# Mutating a minibinder against a Streptomyces DUF3263 protein

The target was a DUF3263 domain-containing protein from Streptomyces, possibly just one domain of it. Its binding site combined helices and loops, and a 93-residue minibinder faced it mainly with beta strands. All structures and binding effects here were predicted by computation, not measured in a laboratory.

Target sequence: MLNEPQPDPISDEPLDIAPRGFIGTEMQRATLHAELKATGVELGAYDRLIVDWLAGWDYPTVATIASLIRRAAHGPK

Starting binder: SDAVGAEFRSVLNVDGVEREYVGRARPRGDSAVLSYIDKELGANIHVVISKDGKLAKVSLLLPDRVKSADAEIEGDSALLVPSDTITFILEKQ

Predicted starting complex, target first:
């Protein structure tokens, strides 16, 4: 499923407004898993279940969660 | 044409059990969203509709599994098929 117009990228900064975009579930799932993998966090079966559920949500929600994960991984120490 | 504020009828079939929901889609960024809770099925259902009303996603959390589907809305309706045994029909009213 293609997105048009281009979605806002995953933010490295705190968000004050909803990111724009509509992206298919599989791309959103891949995005969440990529950010989680970059943290080195190990996912259990229940973690994967919930991540998969959230991956089907709206892009603003998924992009915000992905941004939070990214920023937590790159926070102080 | 705008999905935000529109009323939708949704029909979920899980393993032969049919459930119906009606809701008004609320704005969420460039999308309209619907959420339903079905206590009898133990289900949480999240529906996302593109602003132009042409695309839909459903994410379904059941007690033991998560299933999702994307589909195009043709006219006023979409058929989303998260699995072999689950269908979700979305109709703009």

Initially, the binder covered the target's Arg20 to Thr25 stretch, Gln28, and a surface running from Leu49 to Thr61 that included Trp53, Trp57 and Asp58. Each variant was built on and compared with the incumbent, the best design so far. Mutations were carried forward only where stated.

## Variant 1

Aspartate 70 was changed to glutamate. The aspartate had rested against target Gly24 and hydrogen-bonded to Thr25, including its backbone. The takeaway was that predicted binding deteriorated. Glutamate kept those contacts, but binder Lys57 lost target Gly24, suggesting that the extra methylene disturbed a close fit.

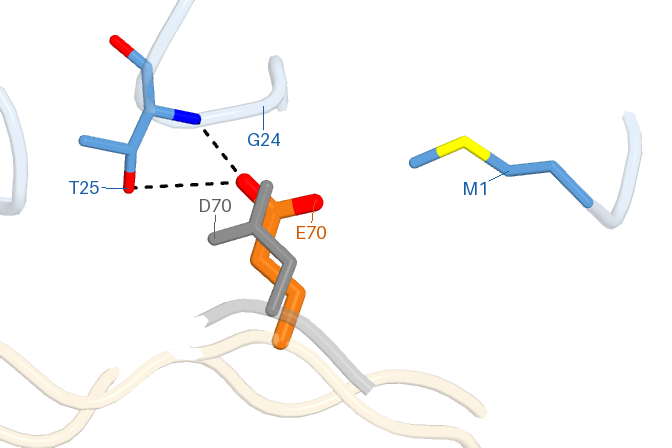
Aspartate 70 (gray) to glutamate (orange), with target Met1, Gly24 and Thr25 in blue. Throughout, dashed lines are the polar contacts of just the one model drawn; the description keeps to bonds found in a majority of the models.

## Variant 2

This variant took serine 31 to valine, histidine 46 to phenylalanine, alanine 56 to methionine and valine 66 to tyrosine. On the target, His46 had touched Trp57, and Val66 had met Leu49, Asp52 and Trp53; the other two grazed Phe22. Modelled with the target, it seemed a far weaker binder. No reliable complex emerged. Every replacement was larger, so crowding was plausible, though no single mutation could be blamed.

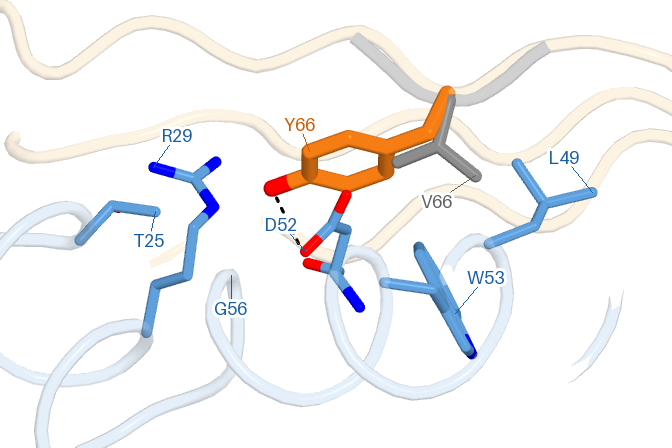
Valine 66 to tyrosine, with target Leu49, Asp52 and Trp53.

## Variant 3

Serine 59, which hydrogen-bonded to the target's Trp53 backbone and touched Gly56, was changed to asparagine. The variant was predicted to bind more loosely. Asparagine kept both contacts and added packing on Trp53, while binder Asp70 lost target Gly24. The larger side chain may have shifted the seating.

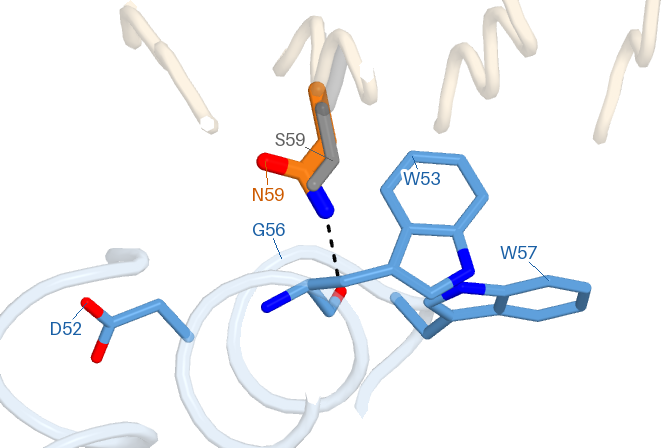
Serine 59 to asparagine, with target Trp53 and Gly56.

## Variant 4

The mutations were arginine 28 to glycine, histidine 46 to asparagine, lysine 57 to arginine and serine 59 to asparagine. Arg28 had formed a salt bridge with target Asp58, and Lys57 had hydrogen-bonded to target Gln28 and the Ile23 and Trp57 backbones. His46 and Ser59 bordered the target's tryptophans. Our model suggested that the combination severely hindered recognition. The binder found no dependable pose, perhaps partly because glycine could not supply the salt bridge.

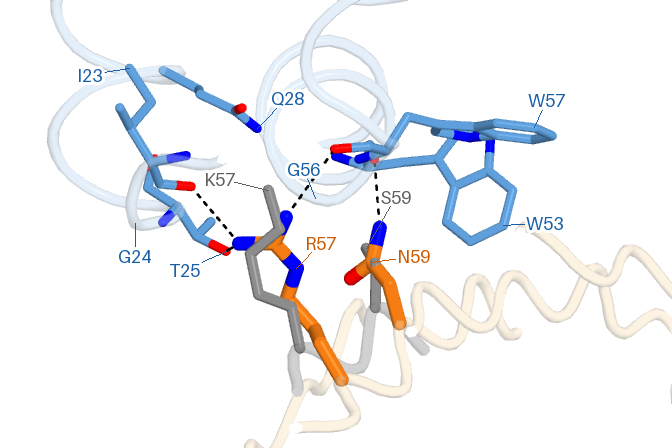
Lysine 57 to arginine and serine 59 to asparagine, with target Ile23, Gln28, Trp53 and Trp57.

## Variant 5

This variant took aspartate 30 to serine, serine 68 to glycine, aspartate 70 to tyrosine and alanine 71 to glycine. Asp30 had engaged target Arg20 and Gly21, and Asp70 had bonded to target Thr25, which Ser68 brushed; Ala71 had no lasting contact. The upshot was a sharp fall in predicted binding. Tyr70 reached target Leu2, Glu4 and Phe22 but gave up Thr25, and Ser30 only skimmed its former partners. The new contacts apparently could not replace the lost hydrogen bonds.

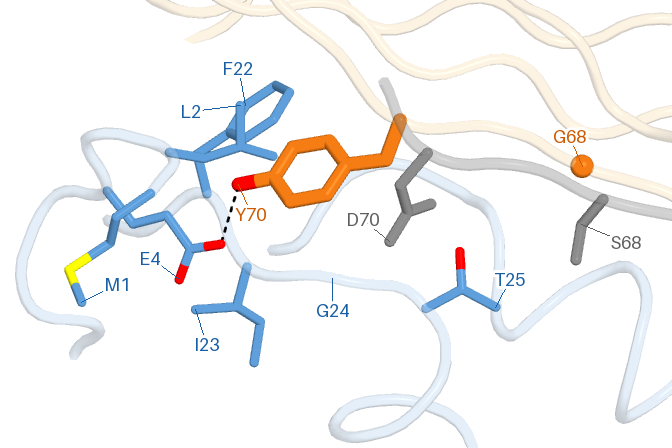
Aspartate 70 to tyrosine and serine 68 to glycine, with target Leu2, Glu4, Phe22 and Thr25.

## Variant 6

The mutations were asparagine 44 to threonine, histidine 46 to asparagine, lysine 57 to arginine and arginine 65 to glycine. These residues had respectively touched target Trp53, Trp57, the region around Ile23 and, faintly, Leu49. In the modelled complex, the binder looked weaker. Arg57 bonded to target Thr25 and Gly56 instead of Gln28, and binder Ser59 lost its bond to the target's Trp53 backbone. That rearrangement may have outweighed the packing Asn46 gained on Trp53.

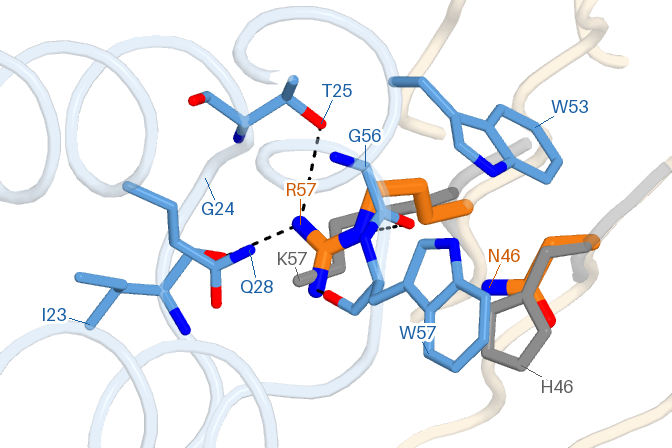
Lysine 57 to arginine and histidine 46 to asparagine, with target Thr25, Gln28, Trp53 and Gly56.

## Variant 7

Leucine 61, which lay against target Leu49 and Trp53, was changed to valine. This binder was expected to hold the target far more loosely. No convincing pose remained, suggesting that the shorter, beta-branched valine covered this hydrophobic patch poorly.

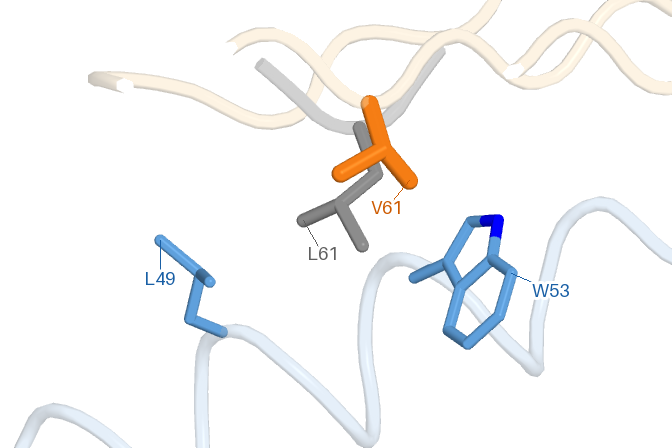
Leucine 61 to valine, with target Leu49 and Trp53.

## Variant 8

Leucine 55, which touched target Phe22, was changed to tyrosine. Our model suggested that this enhanced recognition, and the variant became the incumbent. Phe22 remained the partner, so the contacts alone did not explain the gain, though an aromatic ring may have matched it better.

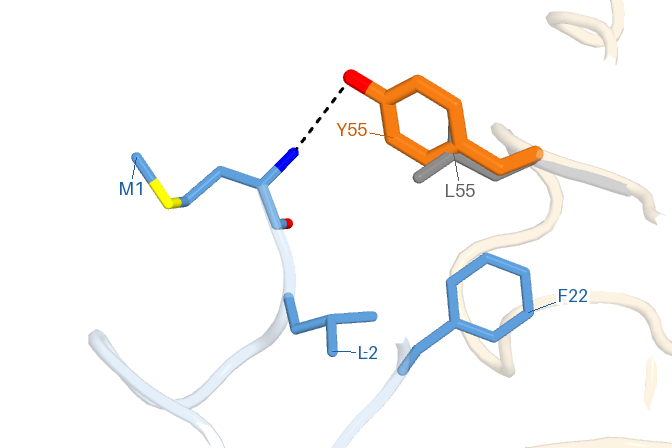
Leucine 55 to tyrosine, with target Met1, Leu2 and Phe22.

## Variant 9

This variant took glycine 29 to methionine, leucine 61 to valine, serine 68 to asparagine and aspartate 70 to threonine. On the target, Gly29 had grazed Pro60, Leu61 had met Trp53, and Ser68 and Asp70 had flanked Thr25. The takeaway was much poorer predicted binding. Met29 packed on target Pro60 and Asn68 bonded to the target's Asp52 backbone, but Thr70 lost the bond to Thr25's side chain. Valine 61, already unfavorable alone, probably contributed.

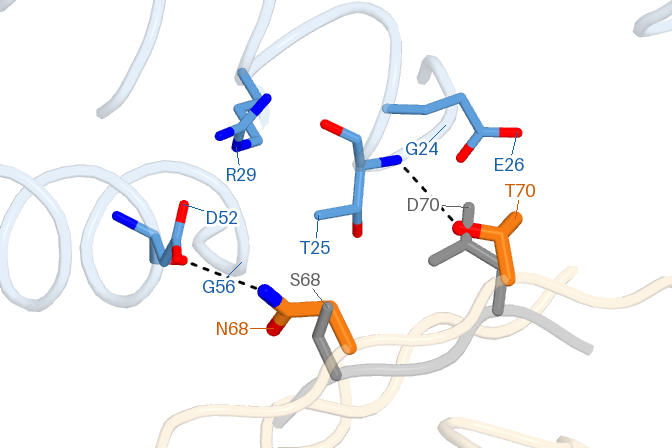
Aspartate 70 to threonine and serine 68 to asparagine, with target Gly24, Thr25 and Asp52.

## Variant 10

Aspartate 70, still bonded to target Thr25, was again changed to glutamate, now alongside binder Tyr55. Modelled with the target, this seemed a much weaker binder. Glutamate retained only the backbone bond to Thr25, and binder Lys57 again lost target Gly24. The same charge on a longer arm apparently fitted badly.

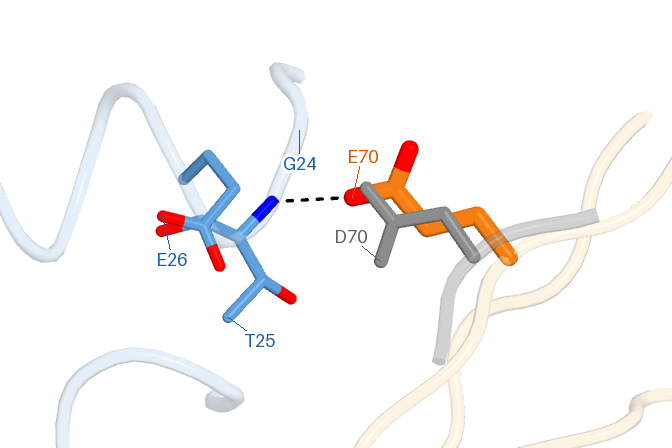
Aspartate 70 to glutamate, with target Gly24, Thr25 and Glu26.

## Variant 11

The mutations were isoleucine 49 to leucine, aspartate 52 to leucine, lysine 57 to glutamate and serine 68 to threonine. Only Lys57 had been firmly engaged, notably with target Ile23, Gln28 and Trp57. Predicted binding was far looser. No trustworthy complex formed. Charge reversal was the likeliest cause, since a carboxylate cannot donate hydrogen bonds to backbone carbonyls as lysine can.

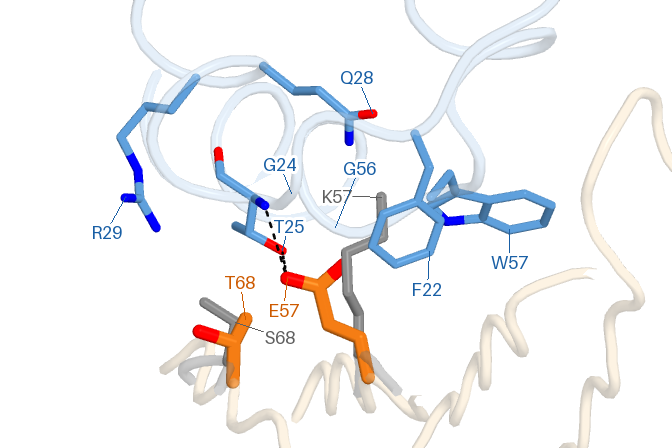
Lysine 57 to glutamate and serine 68 to threonine, with target Phe22, Gln28 and Trp57.

## Variant 12

This variant took aspartate 15 to asparagine and aspartate 52 to serine, both loop positions without stable target contacts. Our model suggested improved recognition, and the pair entered the incumbent. Binder Ser52 and Ser50 both hydrogen-bonded to target Glu4, and binder Tyr55 gained packing on target Met1 and Glu4. Removing negative charge may have let the target's N-terminus approach, although neither mutation was tested alone.

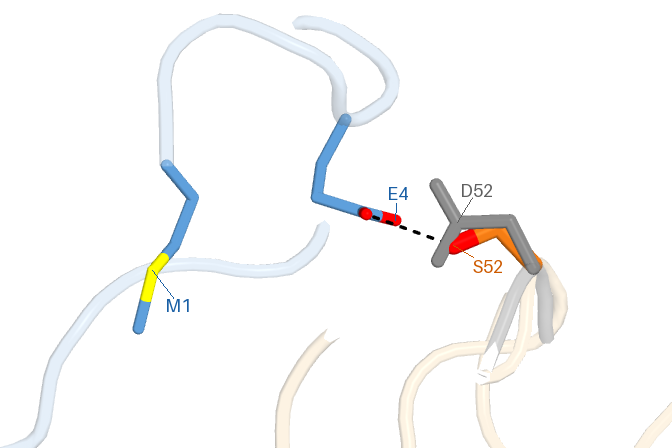
Aspartate 52 to serine, with target Met1 and Glu4.

## Variant 13

The mutations were glutamate 7 to arginine, alanine 43 to valine, lysine 57 to arginine and threonine 85 to asparagine. Only Lys57 had contacted the target, through the bonds described above. The upshot was a decline in predicted binding. Arg57 again traded target Gln28 for Thr25, and binder Ser59 moved its bond from target Trp53 to Gly56. The broader guanidinium group may have displaced its neighbors.

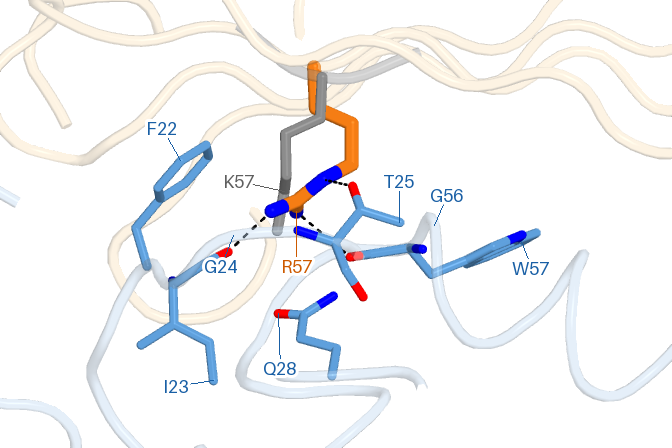
Lysine 57 to arginine, with target Ile23, Thr25, Gln28 and Gly56.

## Variant 14

Aspartate 70, seated against target Gly24 and Thr25, was changed to serine. The modelled variant appeared to be a weaker binder. Serine made no lasting contact, and binder Lys57 and Val48 lost target Gly24 and Trp57, respectively. It was probably too short to reach Thr25.

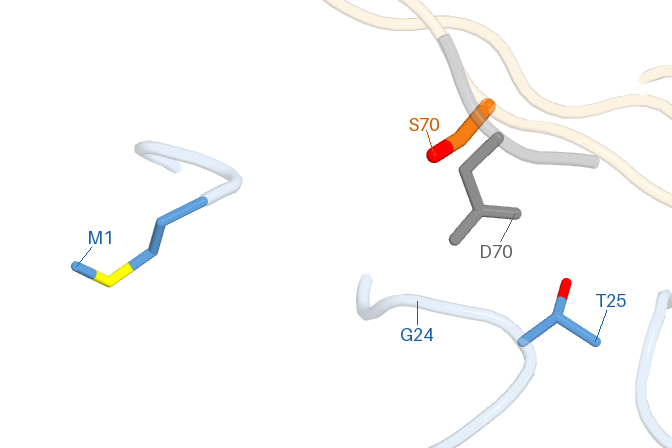
Aspartate 70 to serine, with target Gly24 and Thr25.

## Variant 15

This variant took lysine 57 to arginine and serine 59 to asparagine. Lys57 had bridged target Ile23, Gln28 and Trp57, and Ser59 had bonded to target Trp53. The prediction was for looser binding. Asn59 added a bond to target Gly56, but Arg57 gave up Gln28, and binder Val48 and Leu61 lost target Trp57 and Leu49. The bulkier pair may have gained polar contacts at the expense of packing.

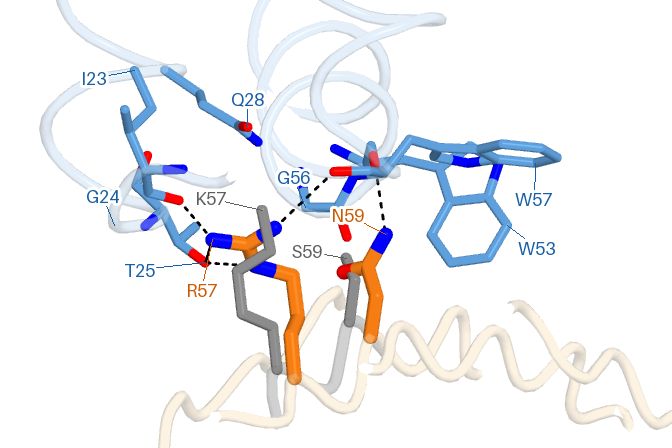
Lysine 57 to arginine and serine 59 to asparagine, with target Gln28, Trp53, Gly56 and Trp57.

## Variant 16

The mutations were valine 22 to tyrosine, arginine 28 to lysine, glycine 29 to proline and serine 83 to aspartate. Arg28 had engaged target Asp58 and Thr61, and Gly29 had brushed target Ala18 and Pro60; the others lacked steady contacts. Our model suggested enhanced recognition, and all four joined the incumbent. Lys28 kept the salt bridge but lost Thr61, while Pro29 nestled against target Ala18, Arg20 and Pro60. Proline may have stiffened the loop and filled a gap, but its share was not isolated.

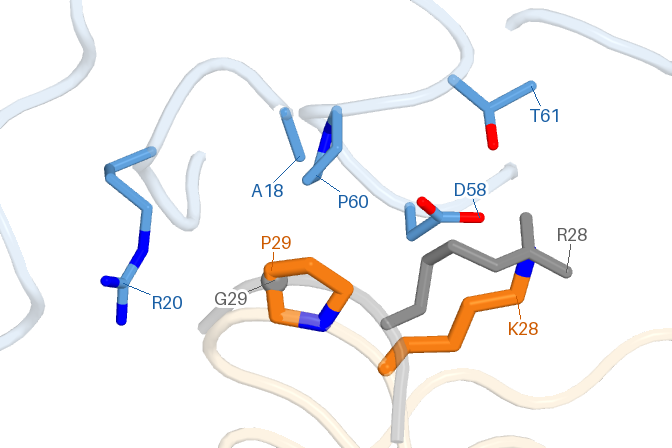
Arginine 28 to lysine and glycine 29 to proline, with target Ala18, Arg20, Asp58 and Pro60.

## Variant 17

This variant took serine 50 to glutamate and lysine 57 to tyrosine. Both residues had touched target Phe22, with Ser50 also bonding to target Glu4 and Lys57 to its usual partners. The takeaway was that predicted binding deteriorated greatly. Glu50 sat near the like-charged target Glu4, which lost its bonds to both binder serines. Tyr57 packed widely but dropped the bond to target Ile23. Repulsion and lost hydrogen bonds probably both mattered.

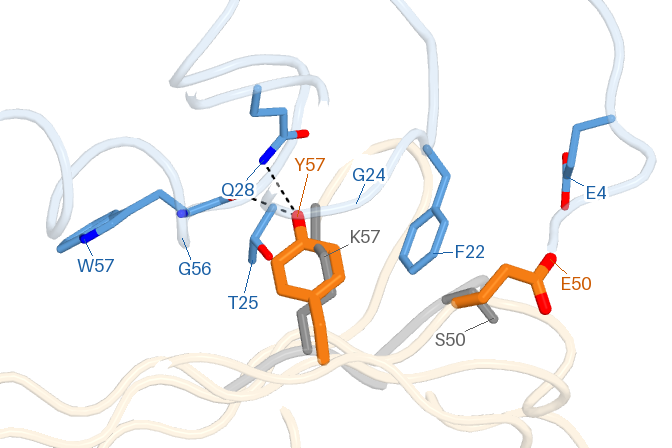
Lysine 57 to tyrosine and serine 50 to glutamate, with target Glu4, Phe22, Gln28 and Trp57.

## The resulting design

Variant 16 was best overall, combining its mutations with those of variants 8 and 12. It was predicted to bind far better than the starting design, with a confidently modelled interface.

Final binder: SDAVGAEFRSVLNVNGVEREYYGRARPKPDSAVLSYIDKELGANIHVVISKSGKYAKVSLLLPDRVKSADAEIEGDSALLVPDDTITFILEKQ

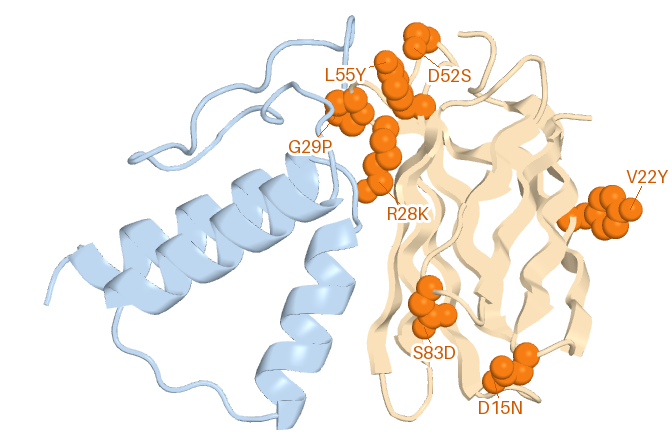
The final complex, with the target pale blue, the binder pale orange and side chains that differ from the start as orange spheres.

## What this target wants from a binder

The predictions favored a closely fitted polar center: binder Lys57 bonding to target Ile23, Gln28 and Trp57, binder Asp70 to target Thr25, and a small Ser59 to the target's Trp53 backbone. Beside it, they favored binder Leu61 and Val66 against target Trp53, and an aromatic Tyr55 against target Phe22.

At the edges, the preferred designs paired a positive residue 28 with target Asp58, and binder Asp30 with target Arg20. They also placed Pro29 against target Pro60 and neutral serines at 50 and 52 beside target Glu4, although these positions were only changed in combinations.

The predictions argued against lengthening or shortening Asp70, enlarging Ser59 and shortening Leu61. Less directly, they disfavored replacing Lys57 or putting acidic side chains near target Glu4. Extra contacts seldom appeared to compensate for disturbing the central hydrogen bonds.